# An antibody Fv against a bacterial PqqD family protein

Target sequence: MDLNKKVKFADMVFAQEVDGEMVLLDMNSENYFGLDAVGTDIWVAMQQKKNLQEVLESLLEQYDVEEEVIKQDLEAFVHKLVESGLVEVVA

Starting Fv: VH: QITLKESGPTLVKPTQTLTLTCTFSGFSLSTIRVAVSWIRQPPGKALEWLASILSDKYNYNNPSLKSRLTVTKDTSKNQVVLTMTNMDPVDTATYYCARIEDAFMPGSGFDVWGQGTLVTVSS VL: DIQMTQSPSSLSTSVGDRVTITCRASQGIYSGLAWYQQKPGKAPKLLIYAASSLQSGVASRFSGSGSGTDFTFTISSLQPEDVATYFCQQDLSYPRTFGQGTKLEIK

The target site has a helical face, where Val38, Ile42 and Phe77 lie among the charges of Asp41, Asp73 and Lys80, and a strand region that includes Glu21 and Tyr32 through Asp36. Binder residues are marked VH or VL, and unmarked residues belong to the target. Numbering is sequential along each chain, not by an antibody scheme.

All structures and binding outcomes here are computed, not measured. Each design mutates the best one so far, the incumbent, and is compared with it.

## The light-chain loops and CDR-H3

Design 1 puts glycine in place of VH Ile32 and arginine in place of VL Tyr30. The isoleucine touches Val38, Tyr63 and Asp73, while the tyrosine hydrogen-bonds to Gln16 and rests on Val23 and Tyr32. The predicted effect is strongly negative. No reliable pose emerges, and the two mutations cannot be separated here.

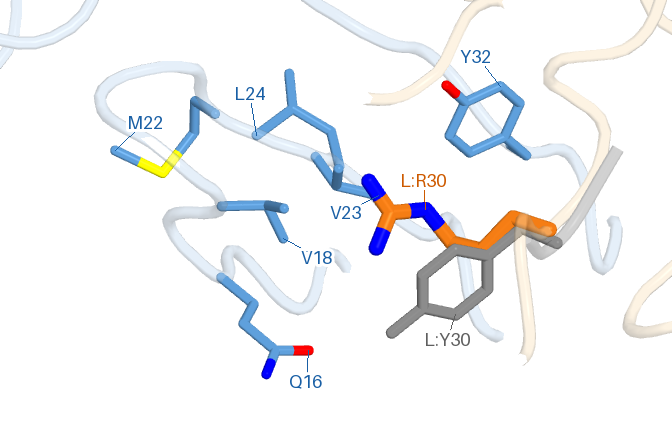
Arginine (orange) in place of VL Tyr30 (gray), laid onto the earlier pose, with target Gln16, Val23 and Tyr32 in blue. Each close-up shows one of several predicted models, with close polar atoms joined by dashes; only those that persist from model to model count as bonds in the text.

Design 2 has leucine in place of VH Met105, which lies against Phe33, Leu35, Lys80 and Leu81. It is expected to be a weaker binder. Its placement is uncertain, but branched leucine may fit this hydrophobic patch less well than flexible methionine.

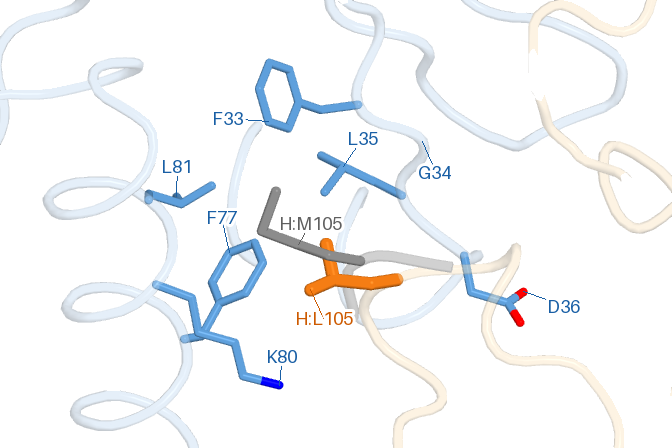
Leucine in place of VH Met105, with Phe33, Leu35, Lys80 and Leu81.

Design 3 has proline in place of VH Ala103, which shares a backbone hydrogen bond with Asp36. This is predicted to be very damaging. There is no dependable pose to inspect; proline's constrained backbone may not suit the loop in its present sequence.

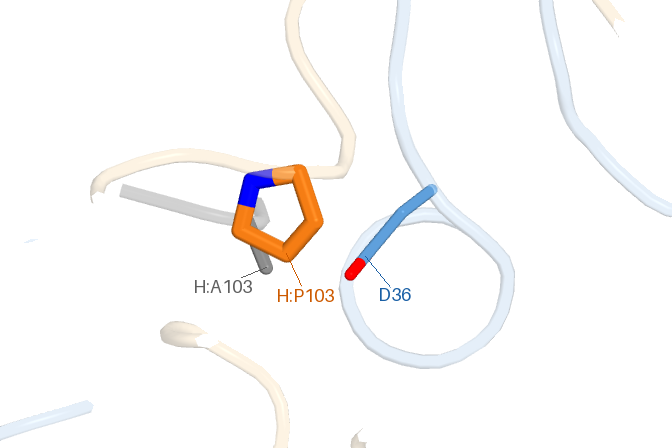
Proline in place of VH Ala103, laid onto the earlier pose beside Asp36.

Design 4 places arginine in place of VL Tyr94, which leans on Glu21. The mutation is predicted to be tolerated, without gain, and the incumbent stays. Arginine forms salt bridges with Glu21 and Asp36 and bonds to the Asp19 backbone, while VL Tyr30 loses its bond to Gln16. That loss and the cost of desolvating charges may offset the new pairs.

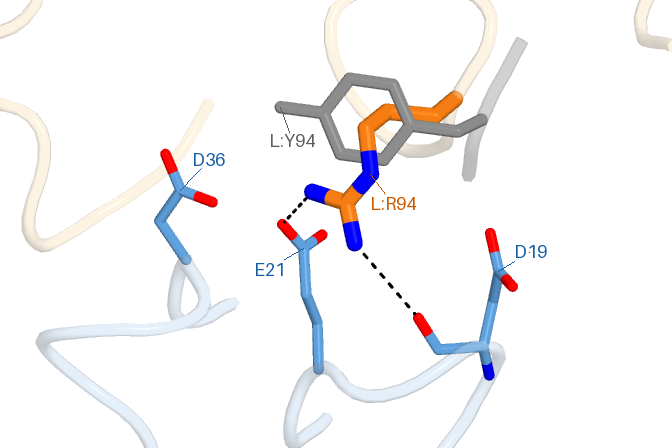
Arginine in place of VL Tyr94, with Asp19, Glu21 and Asp36.

Design 5 combines glycine in place of VL Tyr30, which contacts Gln16, Val23 and Tyr32, with asparagine in place of VL Ser31, which grazes Tyr32. It is expected to be a stronger binder and becomes the incumbent. Both new residues only brush Tyr32. Elsewhere, VH Tyr60 reaches Glu21 and Ala37, VH Met105 reaches Phe77, and VL Arg96 loses its salt bridge to Glu21. The benefit may come from this resettling, and neither mutation can take sole credit.

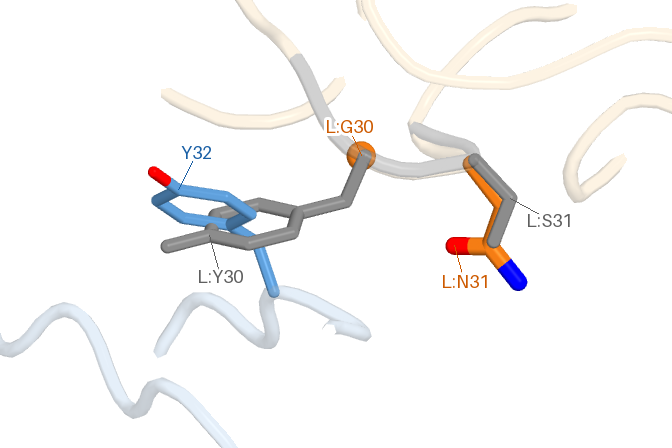
Glycine and asparagine in place of VL Tyr30 and VL Ser31 near Tyr32, with the old binder laid onto the new pose.

## The helical face around Val38 and Asp41

Design 6 has glutamate in place of VH Phe104, whose ring sits among Val38, Gly39, Ile42, Asp73 and Phe77 and whose backbone bonds to Asp36. The predicted effect is strongly negative, with no trustworthy pose. A carboxylate is probably costly to bury in a largely nonpolar pocket bordered by acids.

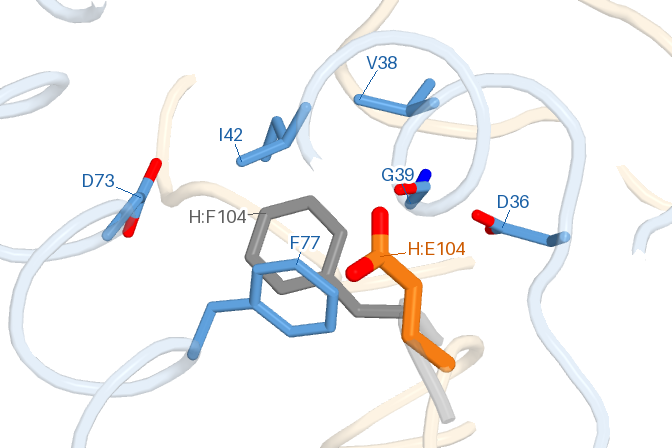
Glutamate in place of VH Phe104, laid onto the earlier pose among Val38, Ile42, Asp73 and Phe77.

Design 7 puts tryptophan in place of VH Ser30, which skims Val65 and Val69, and valine in place of VH Lys57, which salt-bridges Asp41, bonds to Gln62 and touches Tyr63. The pair is predicted to be very damaging. The pose is unresolved, so crowding by tryptophan and loss of the charge pair both remain possible causes.

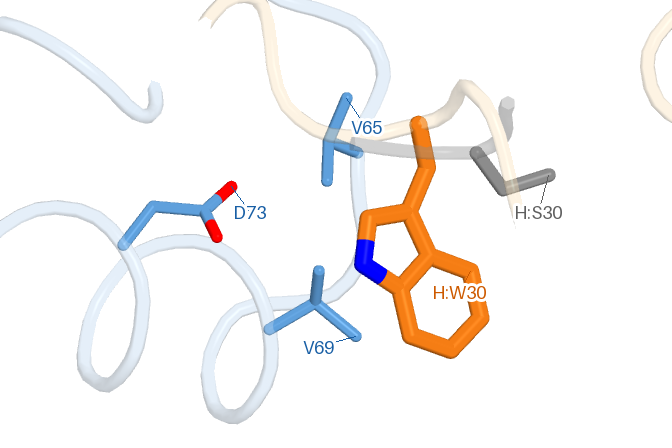
Tryptophan in place of VH Ser30, laid onto the earlier pose near Val65, Val69 and Asp73.

Design 8 has glycine in place of that same VH Lys57 and phenylalanine in place of VH Tyr58, which covers Ala37 and Val38 and hydrogen-bonds to Asp41. It is expected to be a much weaker binder. No reliable complex is modelled, plausibly because Asp41 loses both polar partners.

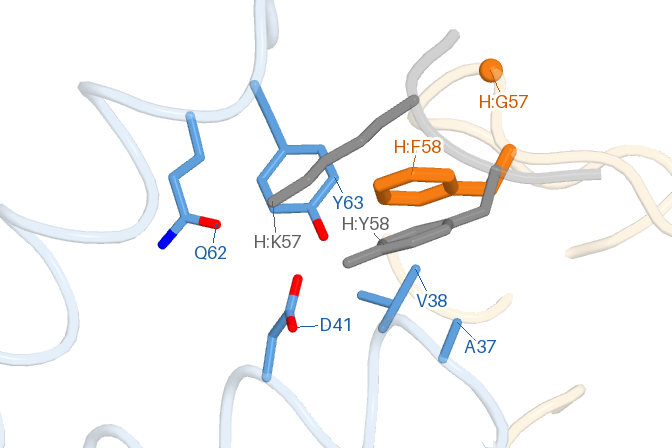
Glycine and phenylalanine in place of VH Lys57 and VH Tyr58, laid onto the earlier pose near Val38, Asp41 and Gln62.

## The strand edge and Glu21

Design 9 puts arginine in place of VH Pro106, which rests on Gly34 and Leu35, and tyrosine in place of VL Gly30, which hardly reaches Tyr32. The predicted effect is positive, and both mutations carry forward. Arginine salt-bridges Glu21, touches Asp36 and hydrogen-bonds to the backbones of Gly34 and Leu35. The restored tyrosine covers Val23 and Tyr32, while VH Tyr60 releases Glu21 and Ala37. A long cation likely suits this acidic edge, though its share of the gain is not isolated.

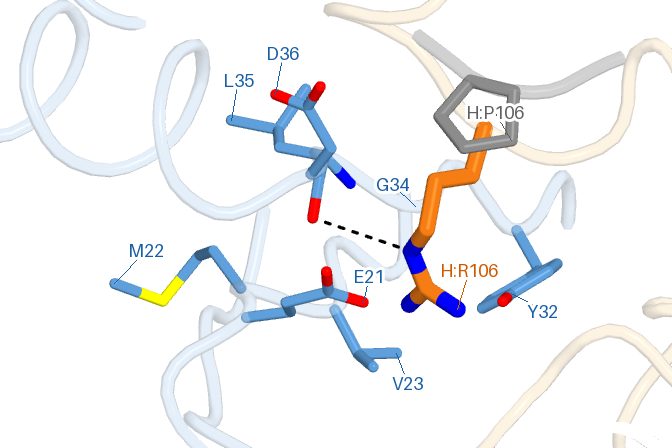
Arginine in place of VH Pro106, with Glu21, Gly34, Leu35 and Asp36.

Design 10 has leucine in place of VH Asp102, the salt-bridge partner of Lys80, and glutamate in place of VH Arg106, the partner of Glu21. This is predicted to be damaging. Leucine touches Asp36, glutamate keeps only the backbone bond to Gly34, and CDR-H1 loses hydrogen bonds to Asp73. Giving up complementary charges is a likely cause.

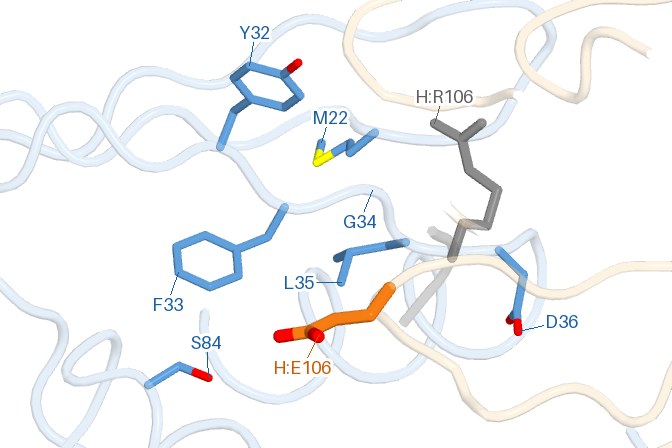
Glutamate in place of VH Arg106, with Gly34, Leu35 and Asp36.

## The heavy-chain loops around Tyr63

Design 11 pairs glycine in place of VH Ile32, which contacts Val38, Tyr63 and Asp73, with phenylalanine in place of VL Leu92, which touches Tyr32. It is expected to be a much weaker binder. Neither new residue holds a consistent contact, and VH Lys57 lets go of Asp41 and Gln62, suggesting that the disturbance spreads.

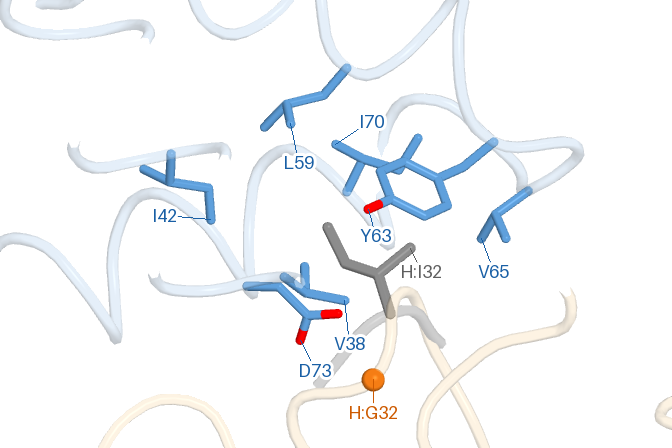
Glycine in place of VH Ile32, with Val38, Tyr63 and Asp73.

Design 12 has lysine in place of VH Ser55, which touches Tyr63, and glutamine in place of VH Tyr58, which contacts Ala37, Val38 and Asp41. The predicted effect is negative. The new lysine salt-bridges Asp41 and bonds to Tyr63, but VH Lys57 loses its own bridge, and glutamine only grazes Ala37 and Val38. The design seems to trade one charge pair for another while sacrificing aromatic packing.

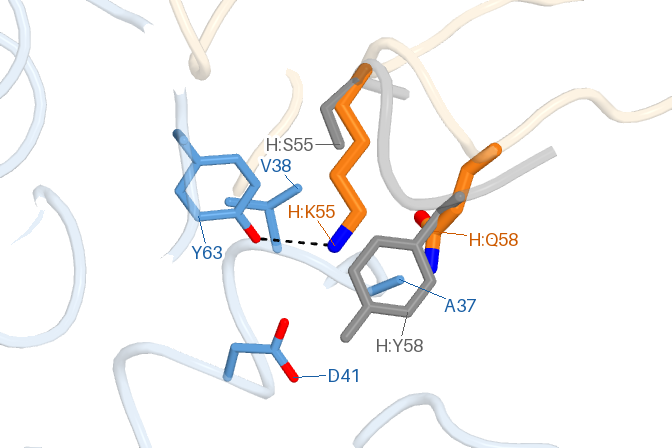
Lysine and glutamine in place of VH Ser55 and VH Tyr58, with Ala37, Val38, Asp41 and Tyr63.

Design 13 has only glycine in place of VH Ile32, the neighbour of Val38, Tyr63 and Asp73. This is predicted to be very damaging. Glycine makes no lasting contact, and VH Ser55 leaves Tyr63. The missing hydrophobic side chain could therefore suffice to explain designs 1 and 11.

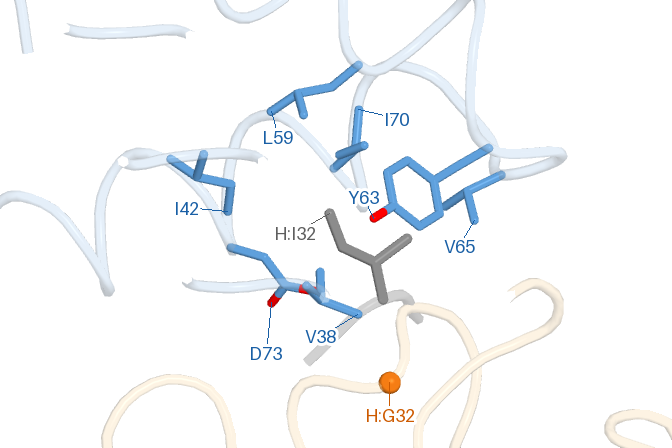
Glycine in place of VH Ile32, with Val38, Tyr63, Ile70 and Asp73.

Design 14 puts histidine in place of VH Ile32, against the same residues. The predicted effect is strongly negative. Histidine finds no stable contact, and VH Thr31 loses its bond to Asp73. The position appears to need aliphatic shape, which bulk alone does not supply.

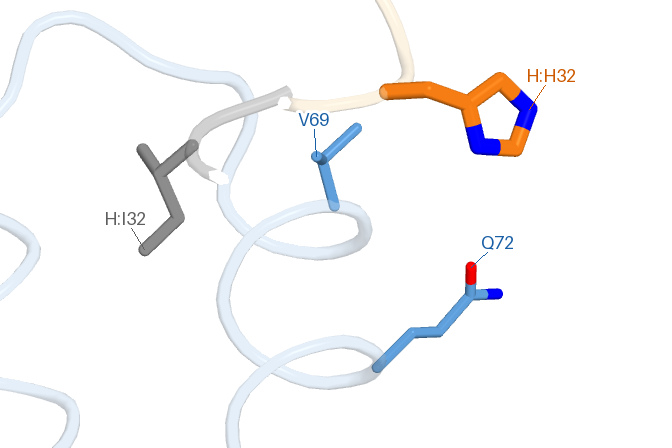
Histidine in place of VH Ile32 near Val69 and Gln72, with the old binder laid onto the new pose.

## Around Asp36, Asp73 and Lys80

Design 15 has proline in place of VH Ala103, which now only brushes Asp36. The mutation is predicted to be advantageous and joins the incumbent. Proline also just grazes Asp36, while VL Tyr30 regains its bond to Gln16 and VL Leu92 shifts from Tyr32 to Val18. Local contacts do not explain the gain. Since design 3, the alanine's backbone bond has gone and VH Pro106 has become arginine, so proline may now stiffen a loop that can accommodate it.

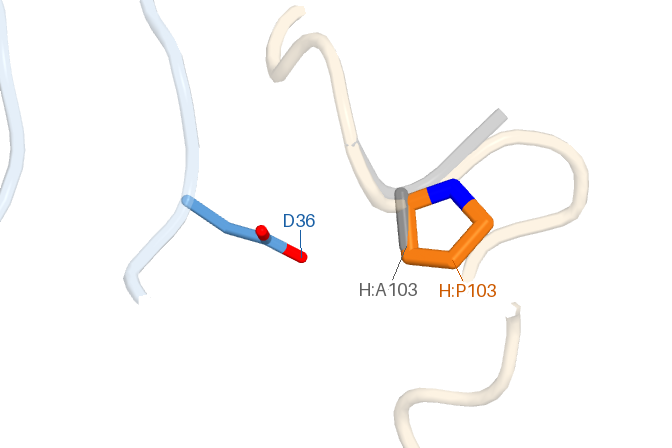
Proline in place of VH Ala103, beside Asp36.

Design 16 has aspartate in place of VH Thr31, which hydrogen-bonds to Asp73. It is expected to be a much weaker binder. The aspartate has no steady partner, and VH Ile32 also loses Asp73, probably because the two carboxylates repel.

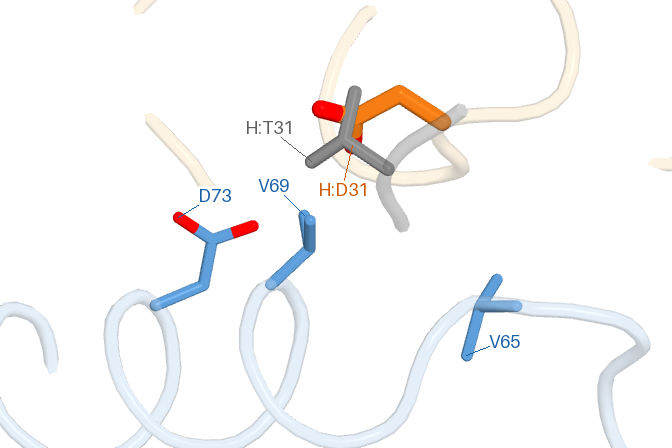
Aspartate in place of VH Thr31, with Val65, Val69 and Asp73.

Design 17 puts aspartate in place of VH Pro103, which lightly touches Asp36. The predicted effect is negative, even though aspartate gains a salt bridge to Lys80. Proline's restraint on the loop may be worth more than another partner for a lysine that VH Asp102 already serves.

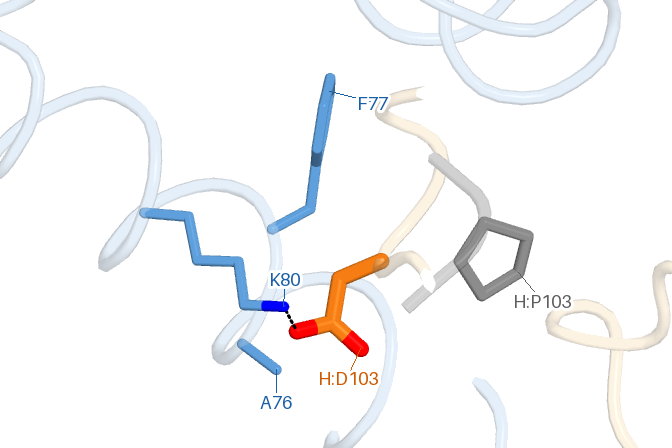
Aspartate in place of VH Pro103 near Ala76, Phe77 and Lys80, with the old binder laid onto the new pose.

Design 18 has lysine in place of VH Ile32, now nestled against Tyr63, Val65, Ile70 and Asp73, and methionine in place of VH Arg33, which lies on Asp73. The pair is predicted to be very damaging. Both new residues make only glancing contact, and VH Thr31 loses its hydrogen bond. A charge in the isoleucine's niche is a plausible cause, though methionine may contribute.

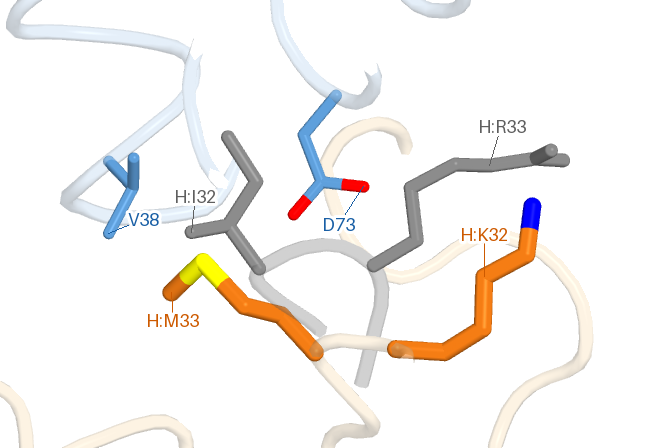
Lysine and methionine in place of VH Ile32 and VH Arg33 near Val38 and Asp73, with the old binder laid onto the new pose.

## The whole interface

Design 15 is the best overall, with proline in place of VH Ala103, arginine in place of VH Pro106 and asparagine in place of VL Ser31. It is expected to be a much stronger binder than the start, and its interface is modelled with moderate confidence.

Final Fv: VH: QITLKESGPTLVKPTQTLTLTCTFSGFSLSTIRVAVSWIRQPPGKALEWLASILSDKYNYNNPSLKSRLTVTKDTSKNQVVLTMTNMDPVDTATYYCARIEDPFMRGSGFDVWGQGTLVTVSS VL: DIQMTQSPSSLSTSVGDRVTITCRASQGIYNGLAWYQQKPGKAPKLLIYAASSLQSGVASRFSGSGSGTDFTFTISSLQPEDVATYFCQQDLSYPRTFGQGTKLEIK

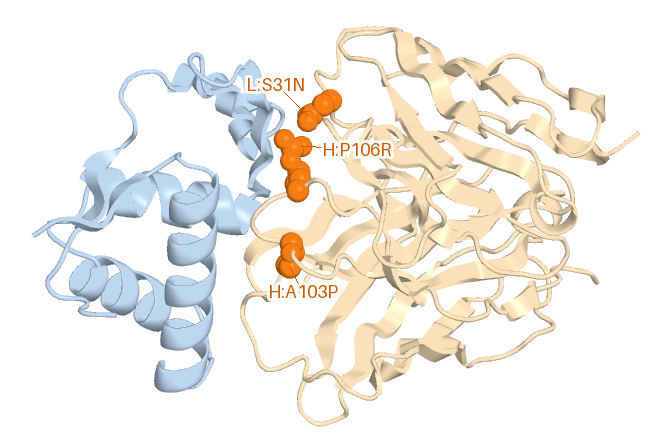
The final complex, with the target pale blue, the binder pale orange and side chains that differ from the start as orange spheres.

The predictions favor a hydrophobic core of aliphatic VH Ile32, aromatic VH Phe104 and flexible VH Met105, with neutral VH Thr31 bonding to Asp73. They also favor complementary partners around it, on evidence from paired mutations: VH Lys57 and VH Tyr58 for Asp41, VH Asp102 for Lys80, and VH Arg106 for Glu21 and the strand backbone. VH Pro103 helps only in the later sequence, while VL positions 30 and 94 appear more permissive. The predictions disfavor shrinking the core or making it polar, placing an acid beside Asp73, and adding salt bridges at the expense of packing or loop shape.